The target is a beta-1,3-N-acetylglucosaminyltransferase family protein from Arachis.

Target sequence: MAAMNNKTIIILLFLALVSHCYSQCQLSDLRIEQKPTGVKVQGKQEWQVSITANCPCTFSNVILNCSGFQTVEPVDPSILRVQGQNGLLANGNAVSRSNPVTFRYARDTSFSFKLVNAQITCS

Starting minibinder sequence: QRYFILEAPDGFSHRFDSPNIEISEVDGGLFLWDPRKKTGLWANISDPERREEYKRRAEEFVASQ

Predicted starting complex, target first:
């Protein structure tokens, strides 16, 4: 255990710092929640989606799976730009504890948005 | 070239220009972390063979710096 010298301690401290920065924010802390609004748009239930960060890091360039997503209430492309099977959230702008993103759509059942990619930045 | 590009099958890509990226598997995807900039990229790469290929390429990039 001569390896528990300064180099080993520095490596262990470095790994702990990386784990701490990453574990300050898990992917599940980027929460995608939905609720029905109680309003019908062209006979379809309107849903409100809230995307929030429950941690001190920011999530940017967030891409959601949108395969099969269709809505009779168009979503503002600056909030969700659907291209092919994916959607870019808020033009790639950061989602943070102080900057959540919301949008609405209308269809008979809720759509399951799932995270495809995200950049994570911690201070 | 002093950067590594991770390209997802759906056209998403991200560039790393640091030789000290850390590579791990998280929640069925690949997580690349730059401890100096305190920024990282997570990508859902559910295919284990593709995930291992990208991991190997990232490790080779780091080793080549």

All structures and binding effects here were computed rather than measured, and may be mistaken.

Gly40→Thr was evaluated against the starting binder, the first reference, and the predicted effect on binding was strongly unfavorable. Gly40, in the binder's fifth strand, had made a backbone-to-backbone hydrogen bond with target Ile120, whereas the threonine design could not be placed reliably. A branched side chain probably did not fit where the two backbones met.

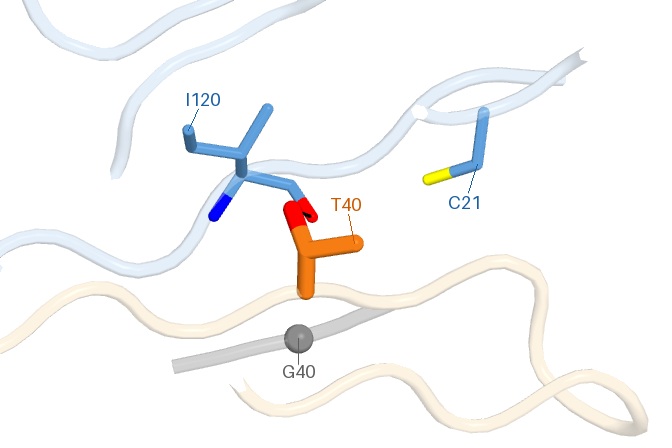
Gly40→Thr, with the old residue in gray, the new one in orange, and target Cys21 and Ile120 in blue. In every panel, a dashed line is a polar contact in that particular model; only those that persist from model to model count as bonds in the text.

As a result of Lys38→Tyr/Thr39→Phe, predicted affinity fell sharply. Binder Lys38 had paired its backbone with target Cys122, while Thr39 had hydrogen-bonded to target Gln119, Thr121 and the Ile120 backbone. No trustworthy complex emerged afterward. Losing the threonine hydroxyl may have mattered, as may crowding from two adjacent rings.

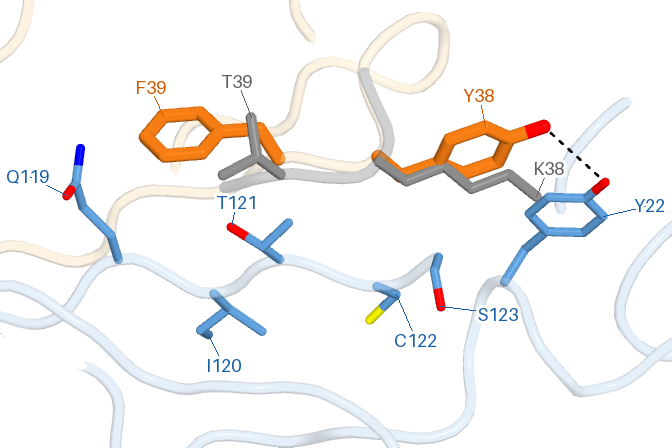
Lys38→Tyr/Thr39→Phe beside target Tyr22 and the stretch from Gln119 to Ser123.

The Phe12→Ser/Asp27→Glu design was expected to bind far more weakly than the reference. Phe12, in the second strand, had rested against target Ile63 and Asn117, and the binder's loop residue Asp27 against target Leu27. The new binding geometry was uncertain. Serine offers little of a ring's packing surface, a plausible cause, although neither change was tested alone.

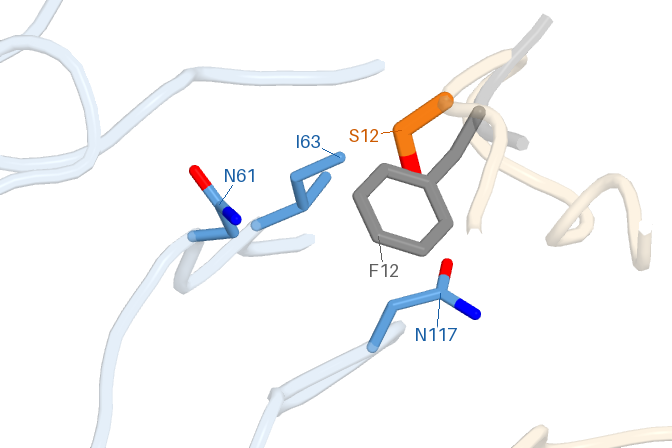
Phe12→Ser, laid onto the reference pose, near target Asn61, Ile63 and Asn117.

The model suggested that Asp27→Glu/Phe31→Ile left affinity lower than before. Phe31, in the fourth strand, had touched target Tyr22 and Ile120. Neither Ile31 nor Glu27 kept a consistent contact, and new packing by binder Asp10 and Phe12 around target Gln83 apparently did not compensate.

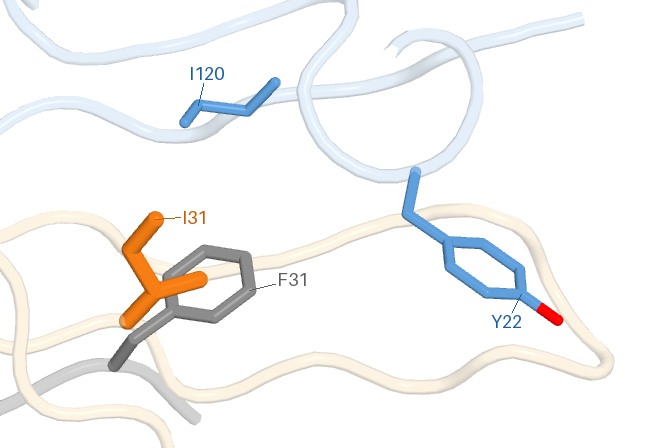
Phe31→Ile beside target Tyr22 and Ile120.

For Phe12→Asp/Leu41→Pro, the computed call on binding was strongly unfavorable. Leu41, in the fifth strand, had only grazed target Ala118 and Gln119, and the new design found no dependable placement. Proline lacks an amide hydrogen and could have distorted that strand, while aspartate put a charge where Phe12 had met the target's nonpolar Ile63.

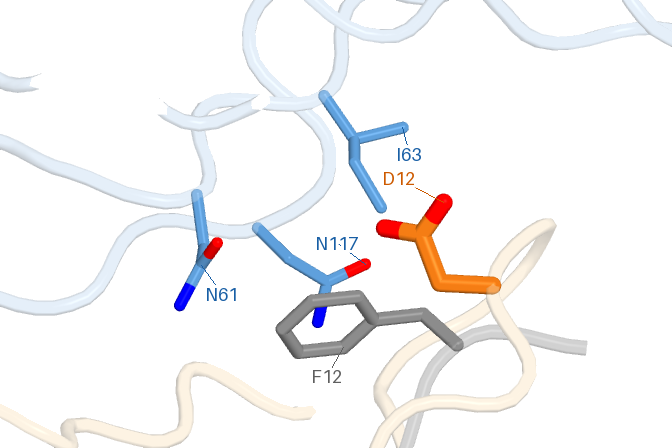
Phe12→Asp, laid onto the reference pose, near target Asn61, Ile63 and Asn117.

With Leu41→Met, predicted affinity roughly held. Methionine, also nonpolar but more flexible, merely brushed target residues Asn117 to Ile120. Binder Ala8 gained contact with target Asn117, and binder Phe12 and His14 with target Gln119, but Phe12 left target Ile63. The starting binder remained the reference.

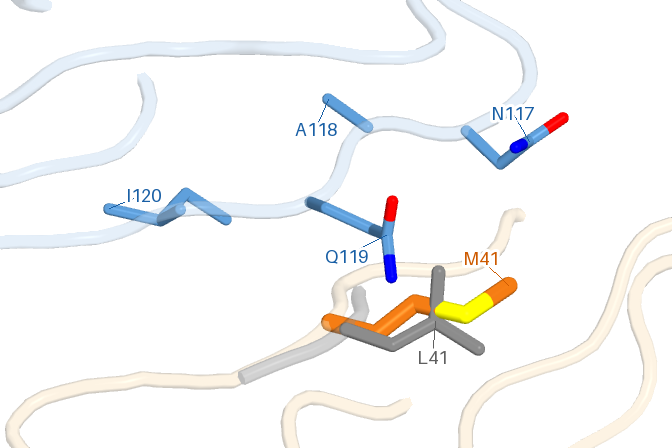
Leu41→Met alongside target Asn117, Ala118, Gln119 and Ile120.

The Asp10→Phe/Leu41→Phe design was expected to bind far more tightly than the reference. Asp10, in a binder loop, had touched only target Asn86, whereas Phe10 spread across target Ile63, Gln83, Asn86, Gly87 and Leu88. This partly nonpolar patch probably suited a ring better than a carboxylate, which is costly to bury. Binder Pro9 also settled against target Ile63 and Asn86, and Phe41 against target Asn117, Ala118 and Gln119. Both changes entered the reference.

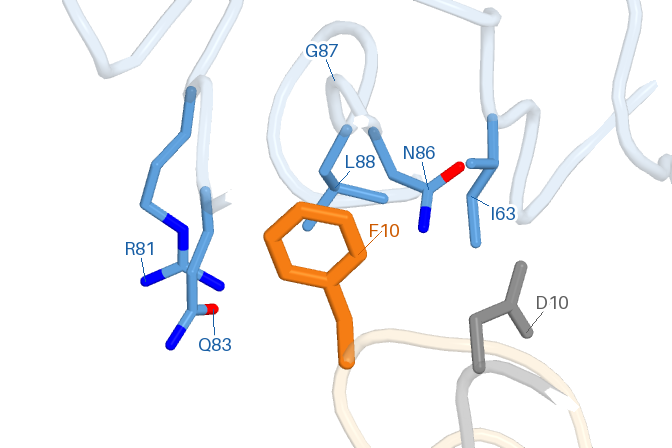
Asp10→Phe, with the old binder laid onto the new pose, among target Ile63, Arg81, Gln83, Asn86, Gly87 and Leu88.

The model suggested that Phe41→Leu left affinity about where it was. Leucine only skimmed the target strand against which the ring had packed, so that packing seemed dispensable. Because this design differed from the start only by Asp10→Phe, it identified that change as the main source of the preceding gain. The reference kept Phe41.

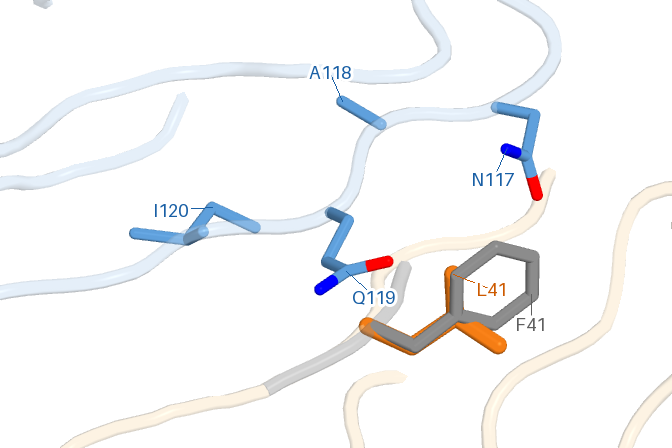
Phe41→Leu alongside target Asn117, Ala118, Gln119 and Ile120.

Lys38→Glu/Phe41→Met was evaluated for its effect on binding, and the prediction was favorable. Glu38 retained lysine's backbone hydrogen bond and packing with target Cys122. Met41 packed against target Asn117 alone, which binder Ala8 now touched too. These contacts did not explain the gain. The earlier neutral swaps at position 41 hinted at Glu38, but it was not isolated. Both changes were carried forward.

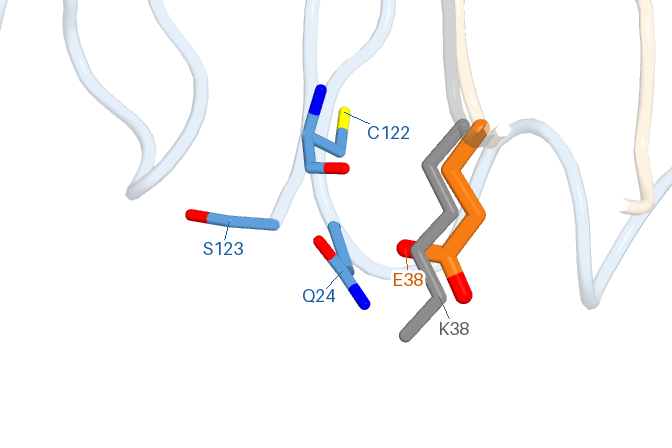
Lys38→Glu near target Gln24, Cys122 and Ser123.

As a result of Met41→Pro, predicted affinity dropped steeply. Methionine had leaned on target Asn117, and with proline the complex could not be modelled with confidence. Since leucine had been tolerated with hardly any contact, the likely problem was the backbone: proline sat between binder Gly40 and Trp42, both of which had paired with the target strand.

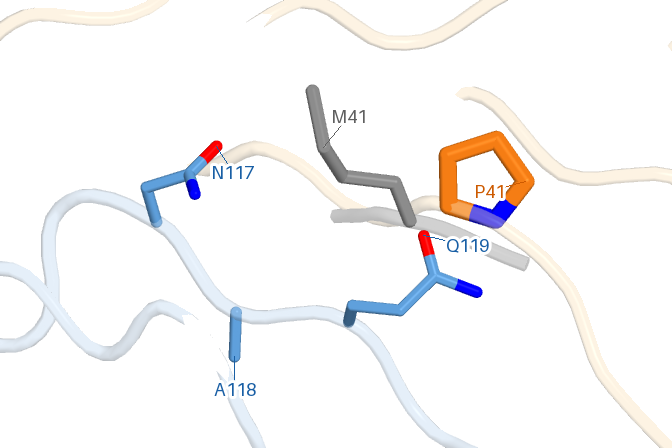
Met41→Pro beside target Asn117, Ala118 and Gln119.

The Met41→Asn design was expected to bind more weakly than the reference. Packing against target Asn117 gave way to a hydrogen bond with the same residue. Such a bond must compete with water, and asparagine favors strands less than leucine, methionine or phenylalanine does, so the exchange may have cost more than it returned.

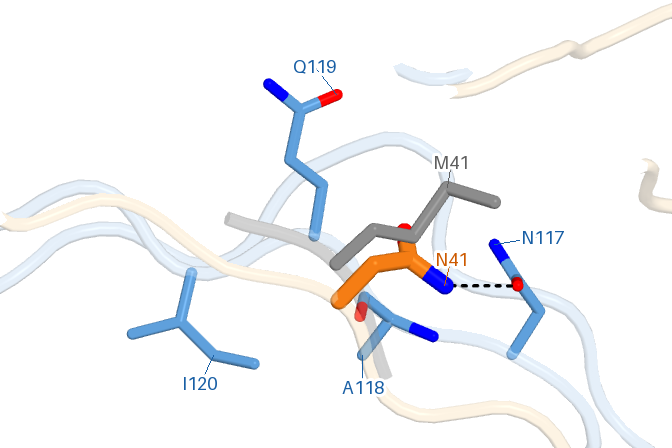
Met41→Asn alongside target Asn117, Ala118, Gln119 and Ile120.

The model suggested that Pro9→Thr/Phe10→His left affinity much lower than before. Thr9 lost proline's contacts with target Ile63 and Asn86 and scarcely reached target Val116. His10 hydrogen-bonded to target Asn86 and packed against it and Val116, but gave up the rest of phenylalanine's patch. The more polar pair apparently covered this surface poorly.

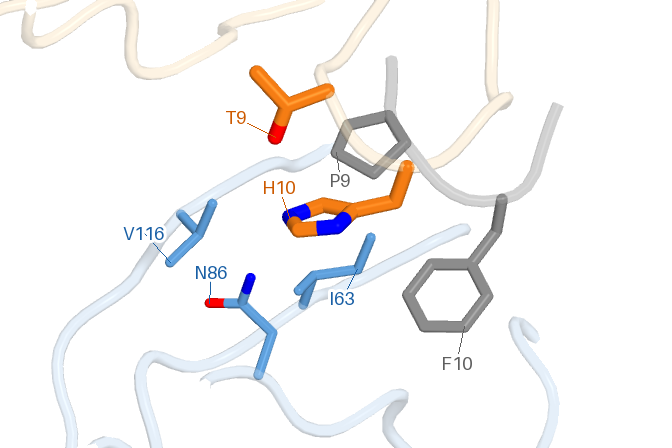
Pro9→Thr/Phe10→His, with the old binder laid onto the new pose, near target Ile63, Asn86 and Val116.

For Ala8→Lys/Asn44→Leu, the computed call on binding was unfavorable. Lys8, in the first strand, still touched target Asn117, and Leu44, in the fifth, preserved the backbone hydrogen bond and packing with target Val116. Binder Met41 lost its contact with target Asn117, but that did not reveal which change was responsible.

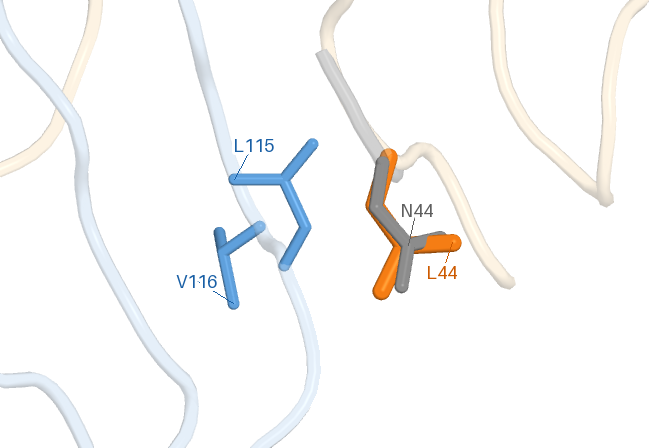
Asn44→Leu beside target Leu115 and Val116.

With Pro9→Val/Glu38→Lys, predicted affinity decreased greatly. Val9 made no lasting contact where proline had met target Ile63 and Asn86. Lys38 kept the interactions with target Cys122 and added a hydrogen bond to the backbone of target Ser123. Losing proline's packing and rigidity, reversing the charge at position 38, or both could have outweighed that bond.

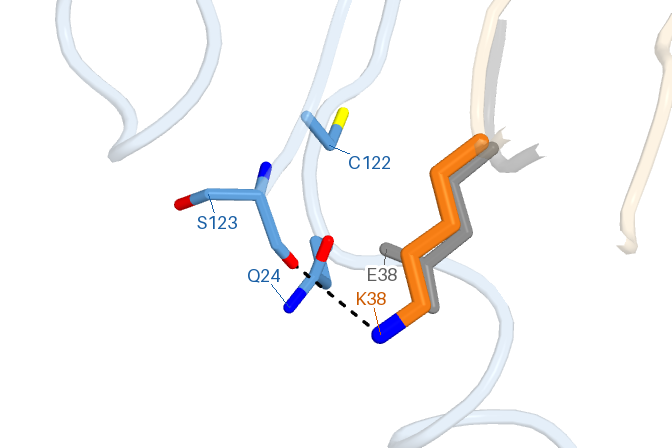
Glu38→Lys near target Gln24, Cys122 and Ser123.

The Phe31→Tyr design was expected to bind about as tightly as the reference. The ring stayed against target Ile120 while losing target Tyr22, suggesting that the Tyr22 contact was expendable and the added hydroxyl tolerable. Phe31 was retained.

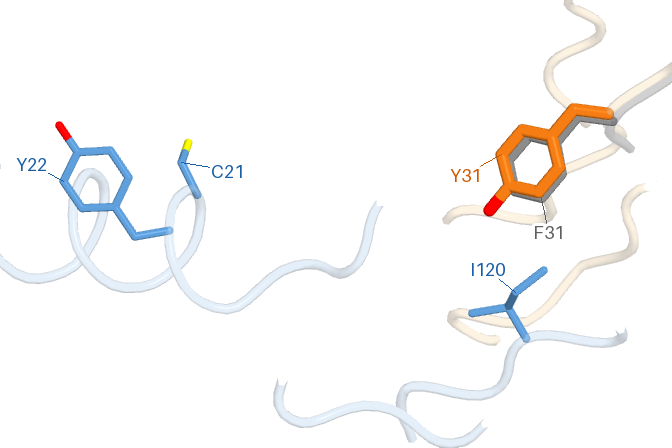
Phe31→Tyr among target Cys21, Tyr22 and Ile120.

The model suggested that Phe31→Trp left affinity lower than before. Tryptophan kept target Ile120 and traded target Tyr22 for Leu27, which binder Asp27 also touched. The contacts gave no clear cause, though the larger double ring may have fitted less comfortably than phenylalanine or tyrosine.

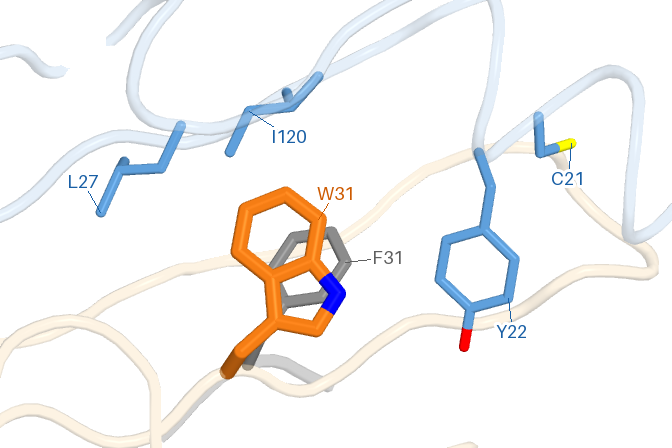
Phe31→Trp among target Cys21, Tyr22, Leu27 and Ile120.

Asn44→Leu was evaluated on its own, and the predicted effect on binding was favorable. The backbone hydrogen bond and packing with target Val116 persisted, so the gain may have come from giving that valine a nonpolar neighbor. The result also implicated Lys8 in the earlier Ala8→Lys/Asn44→Leu loss, perhaps through crowding near target Asn117. Leu44 was kept.

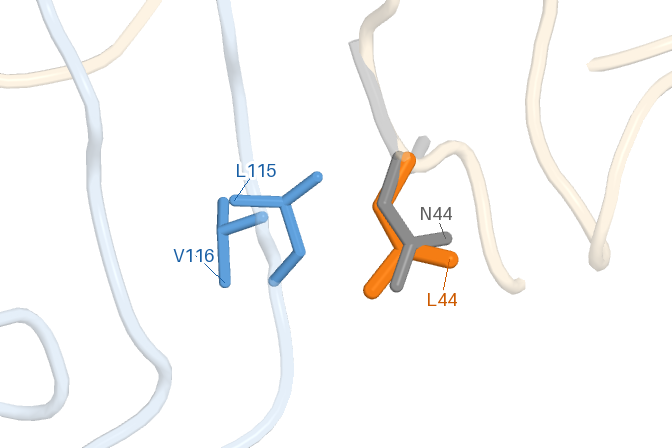
Asn44→Leu beside target Leu115 and Val116.

The best design overall carried Asp10→Phe/Lys38→Glu/Leu41→Met/Asn44→Leu. It was predicted to bind far better than the start, and its interface was modelled with confidence.

Final sequence: QRYFILEAPFGFSHRFDSPNIEISEVDGGLFLWDPRKETGMWALISDPERREEYKRRAEEFVASQ

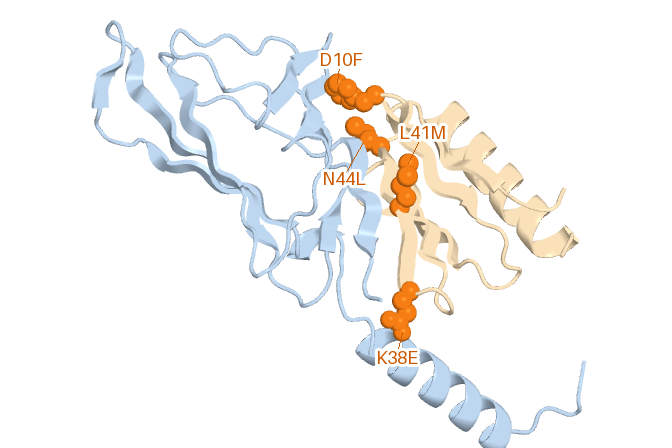
The final complex, with the target in pale blue, the binder in pale orange, and side chains that differ from the start as orange spheres.

The predictions favored a binder whose fifth strand paired with the target's C-terminal stretch, through backbone hydrogen bonds from binder positions 38, 40, 42 and 44 to target Cys122, Ile120, Ala118 and Val116, respectively. Along that strand they favored glycine at 40, leucine at 44, and leucine, methionine or phenylalanine at 41. The binder's Glu38 and hydrogen-bonding Thr39 had support only from paired changes. Binder Trp33 and Trp42 added packing but were never varied.

Beyond the strand, the clearest predicted gain came from phenylalanine at binder position 10, covering the target patch around Ile63 and Leu88. The best design surrounded it with a small Ala8, a rigid Pro9 and an aromatic Phe12, and a single aromatic ring at 31 suited target Ile120. The predictions argued against threonine at 40, proline or asparagine at 41, tryptophan at 31 and lysine at 8, and, less directly, against polar residues at 10 or 12 and replacing Pro9. An added hydrogen bond was not enough to rescue designs that gave up packing.